The binder covers a small, mostly helical patch on a tetratricopeptide repeat protein from Balneolaceae. An isoleucine and a valine give the patch a hydrophobic centre, with a loop tyrosine to one side and polar and acidic side chains around them. All structures and outcomes here are computed predictions, untested by experiment.

Target sequence: MFNQDYIMKQIRQLTQVLNRILVQVMKLKKSGSPTEIVNFTNEKLKETLDTDIDELSSIIDSKGPAYLKKEKNFNNENLNILADIFYELAESCFEQSTTHQQSLKLYSQSLQIYEFIEADEKIYSIDRNVKITKIKDVLE

Starting minibinder: NEEEIKKIAEKIYEEILEILEKYGFYEEATEVLALLGELYKDDEPEKEKETNNLYVEYKDKIIEEAEKQ

Predicted complex (target, then binder):
Amino acid sequence: MFNQDYIMKQIRQLTQVLNRILVQVMKLKKSGSPTEIVNFTNEKLKETLDTDIDELSSIIDSKGPAYLKKEKNFNNENLNILADIFYELAESCFEQSTTHQQSLKLYSQSLQIYEFIEADEKIYSIDRNVKITKIKDVLE
Amino acid sequence: NEEEIKKIAEKIYEEILEILEKYGFYEEATEVLALLGELYKDDEPEKEKETNNLYVEYKDKIIEEAEKQ
């Protein structure tokens, strides 16, 4: 019980941090360059979570989204917000030749997270499935 | 049987959707589209894609109307 209260506070704090990053990414997409948006995201991840995009991507590739859930206080809501951040970064990076390969990687990472959540919850979300379909079209 | 029930549900949802679209009830239309999307998941990928496209379109219309007023 005592440890559950601490863990729940950590999960809620992570939710607040991730939502703030997502909101700022959405604002920056209106006027910023892909490089600026990626740099902002890395700066905020380092500042608030002592991590960055490359580290998170490496964990997803080597250990899967389940590791973030078990070891890093990412419940499915927080995993969904992380996937949304990667999705929005991928969209921002897609059209420029210098960031296009990064875009494909971010789409792939986002897809892995979305598919994990859907398999884990077994709950249909049309918002999530819209993005899954878009990513599959881009990567094929 | 379940396949007949699914086809009946699809027909009902499509008829409701047409009415909601005719009268511009896009919030209600997105709820019906979510039901259609779930119905099509894994079995009807082209219909799921069309449903997703309409969902995005109608969400944009809801946002645009909210921003006007």

The binder has 69 residues, so every residue numbered above 100 belongs to the target. From the binder's second helix, Ala34 rests on Ile126, while Glu38 and Lys41 lie against Tyr124. From its third, Lys49, Asn52, Tyr55 and Val56 run along the target helix between Ile126 and Asp137. Each round modifies the best design so far, the reference, and is compared with it.

## Round 1: Tyr55Met

Tyr55, in the third helix, packs against Ile126 and Asp127 and hydrogen-bonds to the latter. Versus the starting design, the Tyr55Met variant is probably the weaker binder. It has no reliable pose from which to read contacts, but methionine lacks both the ring and the hydroxyl, and either loss could matter.

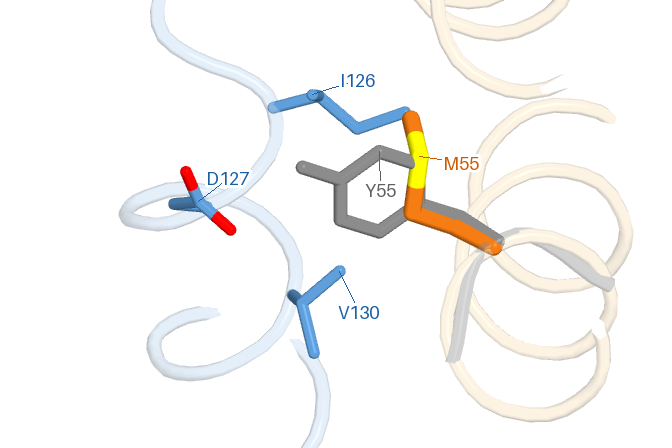
Tyr55Met laid onto the earlier design's pose near Ile126, Asp127 and Val130, with the old side chain gray, the new one orange and target residues blue. Here and below, any dashes link polar atoms that lie close in one sampled model; a bond that most other predictions lack is treated as absent in the text.

## Round 2: Lys49Arg and Thr51Val

In the third helix, Lys49 lies against Thr133 and forms a salt bridge with Asp137, while Thr51 only grazes Ile126. Together, Lys49Arg and Thr51Val are predicted to benefit binding, and the variant becomes the reference. Arg49 keeps the salt bridge without the Thr133 packing, and Val51 remains marginal. Arginine may pair better with the carboxylate, or valine may suit the helix better, but their contributions cannot be separated.

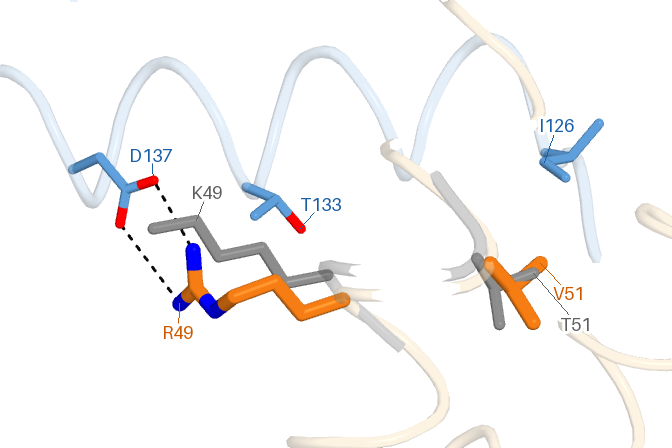
Lys49Arg and Thr51Val with the target's Ile126, Thr133 and Asp137.

## Round 3: Lys41His

Lys41, in the second helix, forms a salt bridge with Glu118, packs on Tyr124 and hydrogen-bonds to Asn129. The binder with Lys41His should bind more avidly than the reference, so histidine is carried forward. His41 hydrogen-bonds to Glu118 and packs against both it and Tyr124. A compact ring with less flexibility to lose plausibly outweighs the salt bridge and the Asn129 bond.

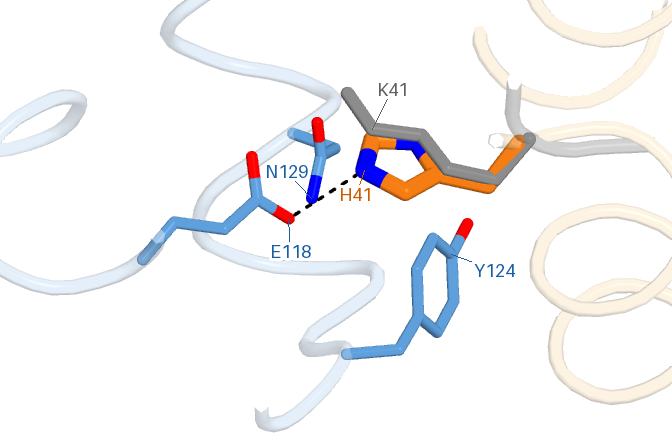
Lys41His with the target's Glu118, Tyr124 and Asn129.

## Round 4: Leu33Lys and Glu48Phe

Leu33, in the second helix, just brushes Ile126, and Glu48, in the third, skims Tyr124 and Asn129. Carrying Leu33Lys and Glu48Phe, the binder is predicted to be severely impaired in binding. No dependable pose emerges. Lysine might disturb the binder's own hydrophobic packing, or phenylalanine might crowd the interface edge; either could be responsible.

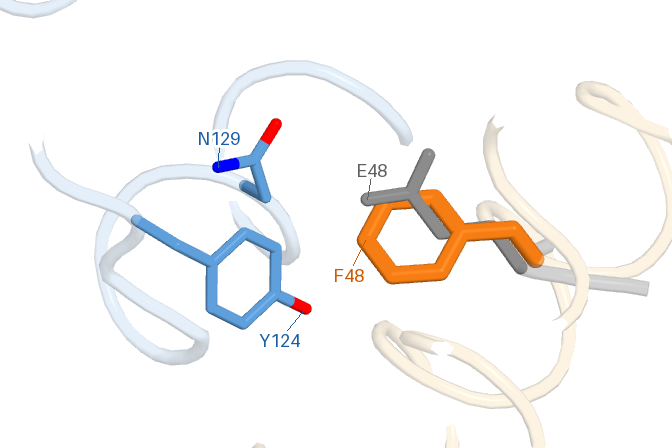
Glu48Phe laid onto the earlier design's pose beside the target's Tyr124 and Asn129.

## Round 5: Ala34Leu

Ala34 sets its methyl group against Ile126. Checked in silico, Ala34Leu looks like a major downgrade. Leu34 still packs on Ile126, and Glu48 even gains a hydrogen bond to Tyr124, so the contacts alone do not explain it. My inference is that the helix sits too close to the target here to take a larger side chain comfortably.

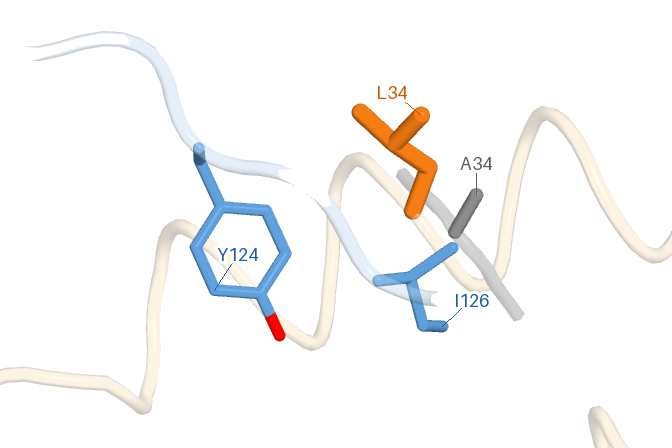
Ala34Leu with the target's Tyr124 and Ile126.

## Round 6: Asn52Pro and Tyr55Ile

Asn52 packs on Val130 and hydrogen-bonds to Thr133 and the backbone of Asn129. Tyr55, a turn along, now touches Val130 as well as Ile126 and its hydrogen-bond partner Asp127. For this binder, Asn52Pro with Tyr55Ile is expected to hinder binding greatly. The complex cannot be placed with confidence. Proline tends to break helices and isoleucine cannot bond to Asp127, so both are suspects.

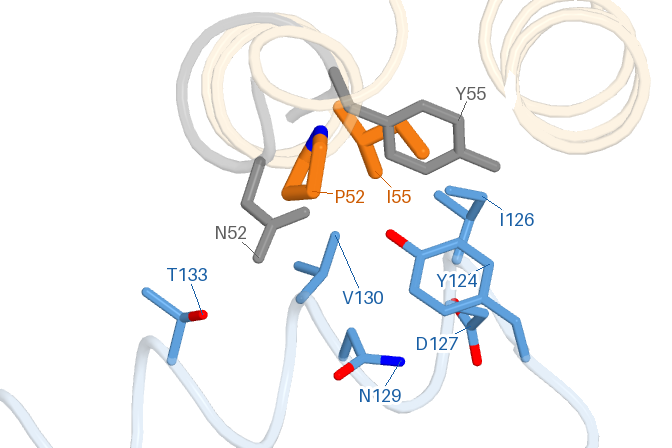
Asn52Pro and Tyr55Ile with the target's Ile126, Asp127, Asn129, Val130 and Thr133.

## Round 7: Asn52Leu

Asn52Leu alters only the residue that lies on Val130 and bonds to Asn129 and Thr133. Versus the reference, this variant is probably the stronger binder, and it takes over. Leu52 gives up both hydrogen bonds but packs against Ile126, Asn129, Val130 and Thr133, while Glu48 gains a hydrogen bond to Tyr124. Burying this largely nonpolar surface seems to be worth more than bonding to its polar groups.

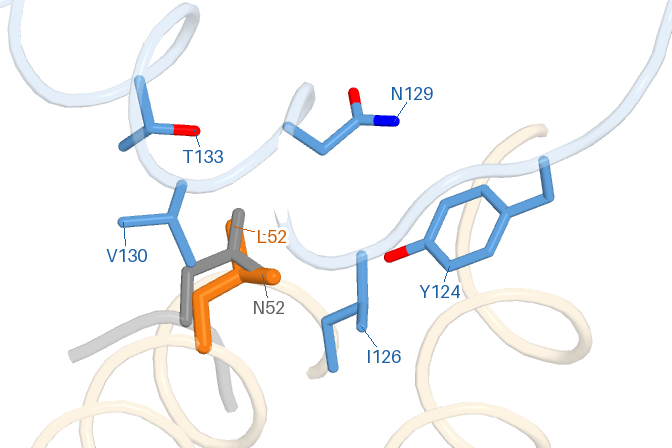
Asn52Leu with the target's Ile126, Asn129, Val130 and Thr133.

## Round 8: Leu52Asp

Leu52 is now nestled among Ile126, Asn129, Val130 and Thr133. Leu52Asp is predicted to be highly detrimental to binding. Asp52 hydrogen-bonds to Asn129 and Thr133 but packs only on Val130. Tyr55 also loses Val130, and Glu48 switches its hydrogen bond from Tyr124 to Asn129. The new bonds probably cannot repay the lost packing and the cost of stripping water from a carboxylate.

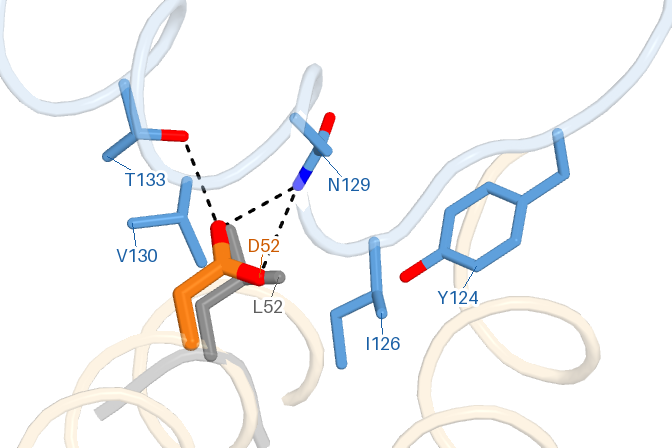
Leu52Asp with the target's Ile126, Asn129, Val130 and Thr133.

## Round 9: Glu38Lys and Glu48His

Both glutamates meet Tyr124, Glu38 by packing and Glu48 through a hydrogen bond. The binder with Glu38Lys and Glu48His should bind about as avidly as the reference, which stays. Lys38 still packs on Tyr124, His48 keeps the hydrogen bond while packing on Tyr124 and Asn129, and His41 gains a bond to Asn129. Preserving the tyrosine contacts may be enough, although opposing effects could be cancelling.

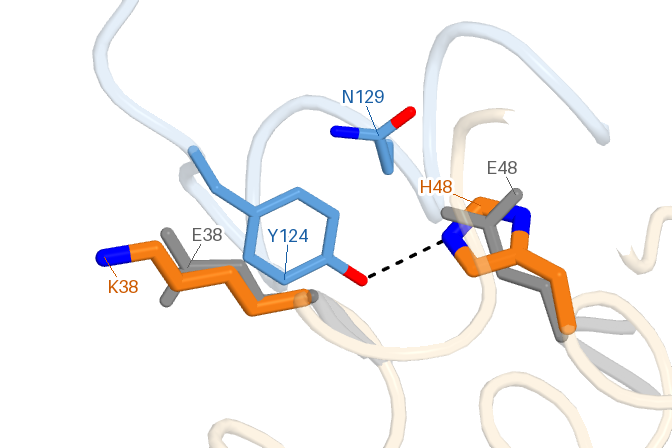
Glu48His and Glu38Lys with the target's Tyr124 and Asn129.

## Round 10: Arg49Thr and Tyr55Trp

Arg49 pairs with Asp137, and Tyr55 covers Ile126, Asp127 and Val130 while bonding to Asp127. Carrying Arg49Thr and Tyr55Trp, the binder is computed to be impaired relative to the reference. Thr49 makes no lasting contact with the target, and Trp55 retains the packing without the hydrogen bond. Losing the link to either aspartate could account for the decline.

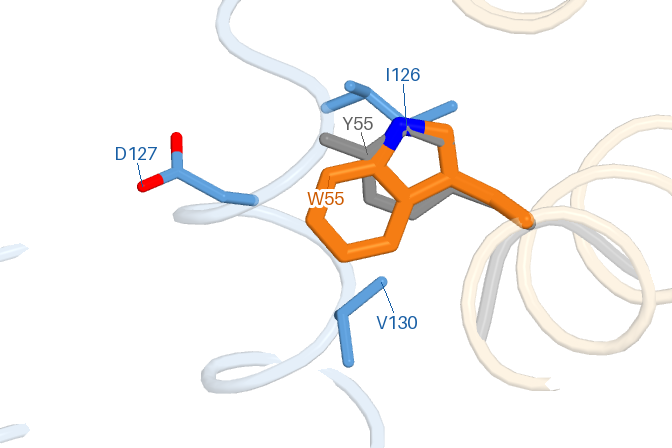
Tyr55Trp with the target's Ile126, Asp127 and Val130.

## Round 11: Ala34Leu and Val56Gly

Ala34 and Val56 touch the hydrophobic centre at Ile126 and Val130, respectively. In silico, Ala34Leu with Val56Gly looks like a large step down. Leu34 stays on Ile126, while Gly56 loses steady contact with the target. Glycine removes packing and may loosen the helix, but Ala34Leu alone already fared very poorly, so the value of Val56 remains uncertain.

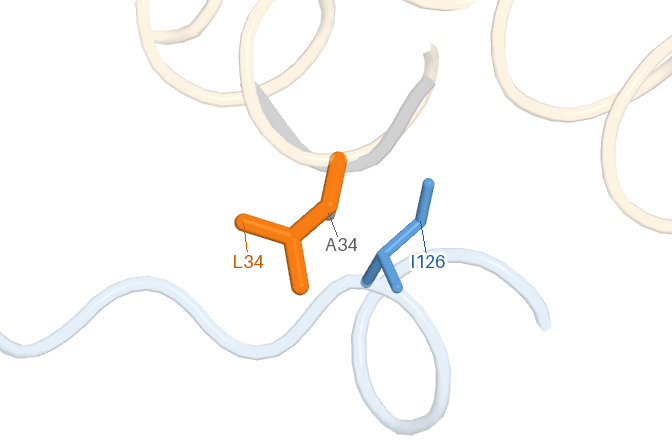
Ala34Leu beside the target's Ile126.

## Round 12: Val51Phe

Val51 makes only glancing contact with Ile126. For this binder, Val51Phe is predicted to hinder binding. The ring finds no stable partner on the target, though Glu48 now packs on Tyr124. The contacts offer little explanation; perhaps the extra bulk disturbs the binder's own helix packing.

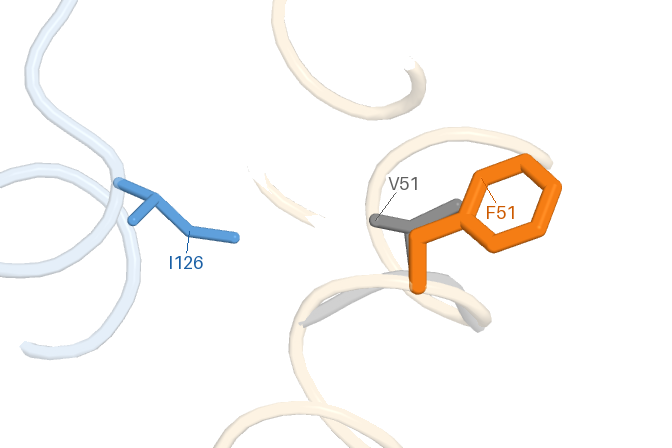
Val51Phe near the target's Ile126.

## Round 13: Tyr55Leu

Tyr55 spans Ile126, Asp127 and Val130, with its hydrogen bond to Asp127. Versus the reference, the Tyr55Leu variant is probably a much weaker binder. Leu55 only just reaches Ile126 and loses the rest. Hydrophobicity alone seems insufficient here, without tyrosine's reach and polar tip.

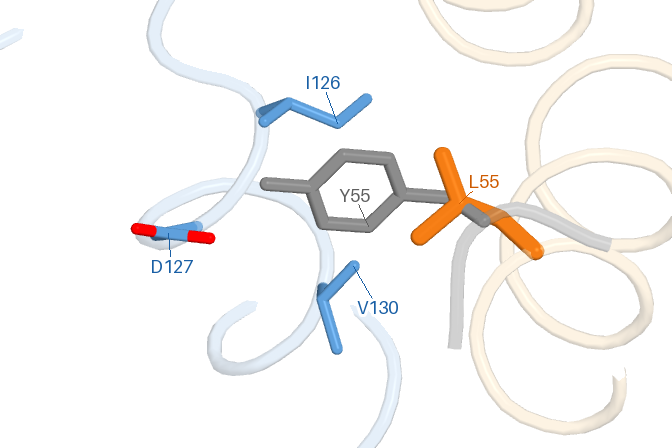
Tyr55Leu with the target's Ile126, Asp127 and Val130.

## Round 14: Glu48Arg

Glu48 hydrogen-bonds to Tyr124 from the third helix. Applied to this binder, Glu48Arg is predicted to be detrimental. Arg48 settles on nothing in the target. Glutamate and histidine can each accept a hydrogen bond from a tyrosine hydroxyl, whereas arginine's side chain only donates, which may explain the loss.

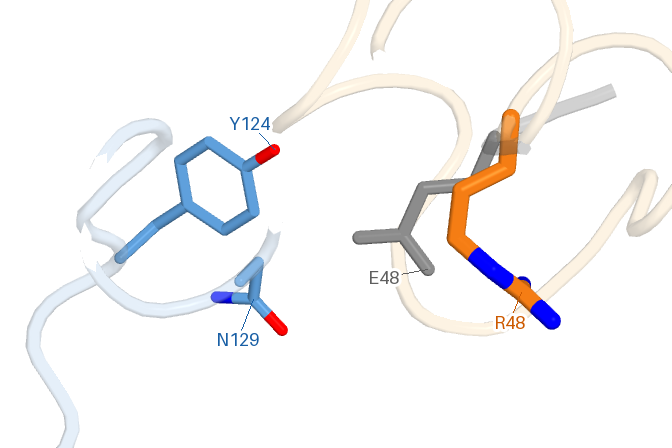
Glu48Arg with the target's Tyr124 and Asn129.

## Round 15: Glu38Asn

Glu38 leans on Tyr124 from the second helix. The binder with Glu38Asn should bind about as avidly as the reference, and the substitution is not adopted. The shorter, neutral Asn38 packs on the same tyrosine, suggesting that the charge contributes little.

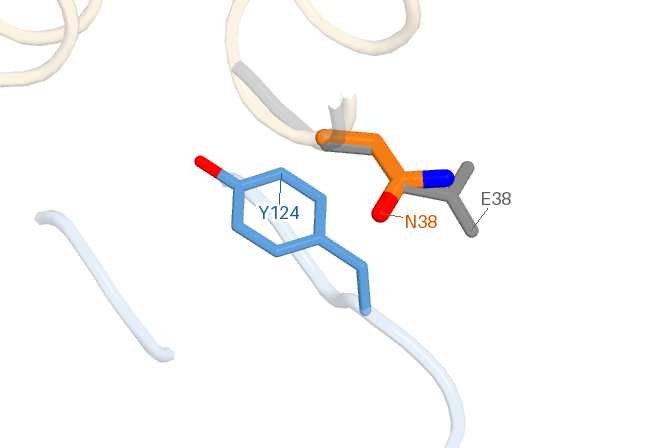
Glu38Asn beside the target's Tyr124.

## Round 16: Glu38Gln

Glu38Gln swaps the carboxylate for an amide on the side chain that lies against Tyr124. Predicted binding is essentially unchanged, and the reference stands. Gln38 keeps the packing, as one would expect if the contact depends on the side chain's carbon stem.

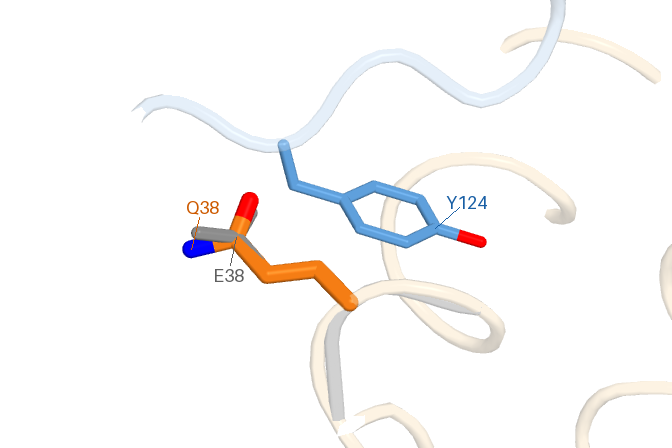
Glu38Gln beside the target's Tyr124.

## Round 17: Arg49Glu and Tyr55Val

Arg49 holds Asp137 in a salt bridge, while Tyr55 bonds to Asp127 and packs on it, Ile126 and Val130. Checked in silico, Arg49Glu with Tyr55Val looks like a steep downgrade. Glu49 brings negative charge close to Asp137, Val55 touches only Ile126 and Val130, and His41 loses its bond to Glu118. A new salt bridge from Lys59 to Asp127 apparently cannot compensate. Repulsion and the missing tyrosine may both contribute.

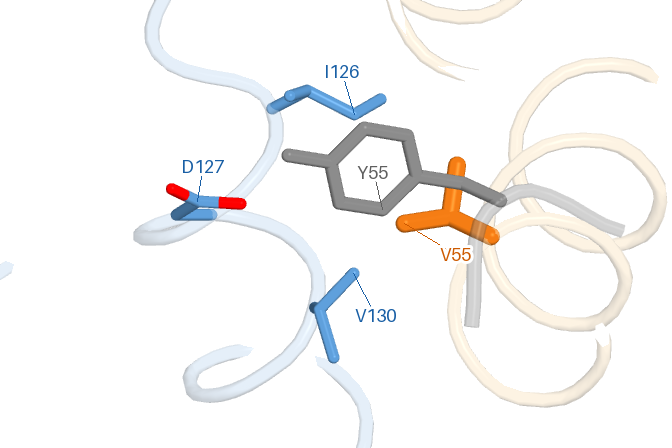
Tyr55Val with the target's Ile126, Asp127 and Val130.

## Round 18: Glu38Asp

Glu38Asp shortens the side chain resting on Tyr124 while keeping its charge. For this binder, it is expected to be roughly binding-neutral, so glutamate stays. Asp38 still packs on the tyrosine, suggesting that length matters as little as charge among the polar residues tried here.

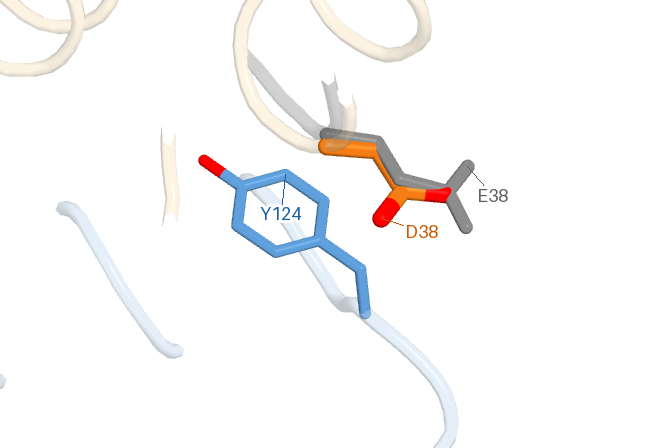
Glu38Asp beside the target's Tyr124.

## Round 19: Gly37Met

Gly37, in the second helix, has only slight contact with Tyr124. Versus the reference, the Gly37Met variant is probably far weaker as a binder. It yields no trustworthy pose. Gly37 lies one turn from Ala34, and I suspect this face of the helix approaches the target too closely to admit methionine.

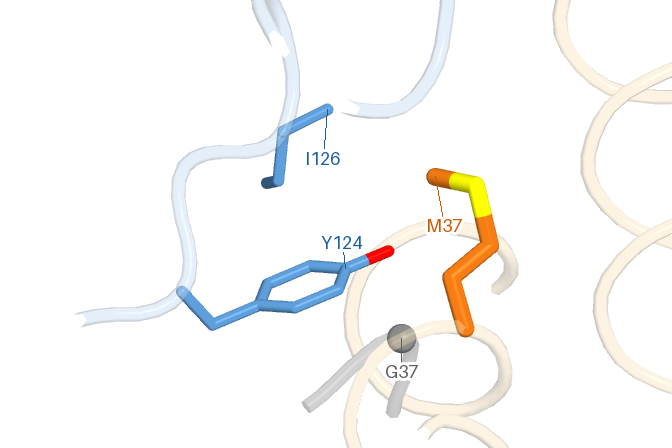
Gly37Met with the target's Tyr124 and Ile126.

## What the target wants

The best design is the reference from round 7, carrying Lys41His, Lys49Arg, Thr51Val and Asn52Leu. It is predicted to bind far better than the starting design, with a confidently modelled interface.

Final sequence: NEEEIKKIAEKIYEEILEILEKYGFYEEATEVLALLGELYHDDEPEKEREVLNLYVEYKDKIIEEAEKQ

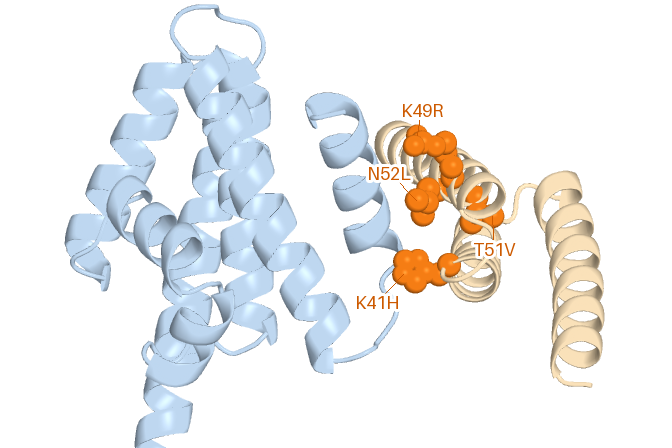
The final complex, with the target pale blue, the binder pale orange and the side chains that differ from the start as orange spheres.

The predictions favor nonpolar packing over the target's Ile126 and Val130. Leucine at binder position 52 does this better than the hydrogen-bonding asparagine or aspartate, and Val56 adds a contact whose worth was never isolated. At 55 they favor tyrosine, which both packs and bonds to Asp127; every variant lacking it fared worse.

Around that centre, they favor histidine at 41 against Glu118 and Tyr124, and a hydrogen-bond acceptor at 48 for Tyr124. A positive residue at 49 appears to suit Asp137, although that position never changed alone. Position 38 tolerates a range of polar side chains.

The predictions argue against bulk at 34, 37 and 51, where alanine, glycine and valine serve well, and against aspartate at 52, arginine at 48 and aliphatic replacements for Tyr55. On evidence from paired substitutions only, they also discourage proline within the third helix and negative charge facing Asp137.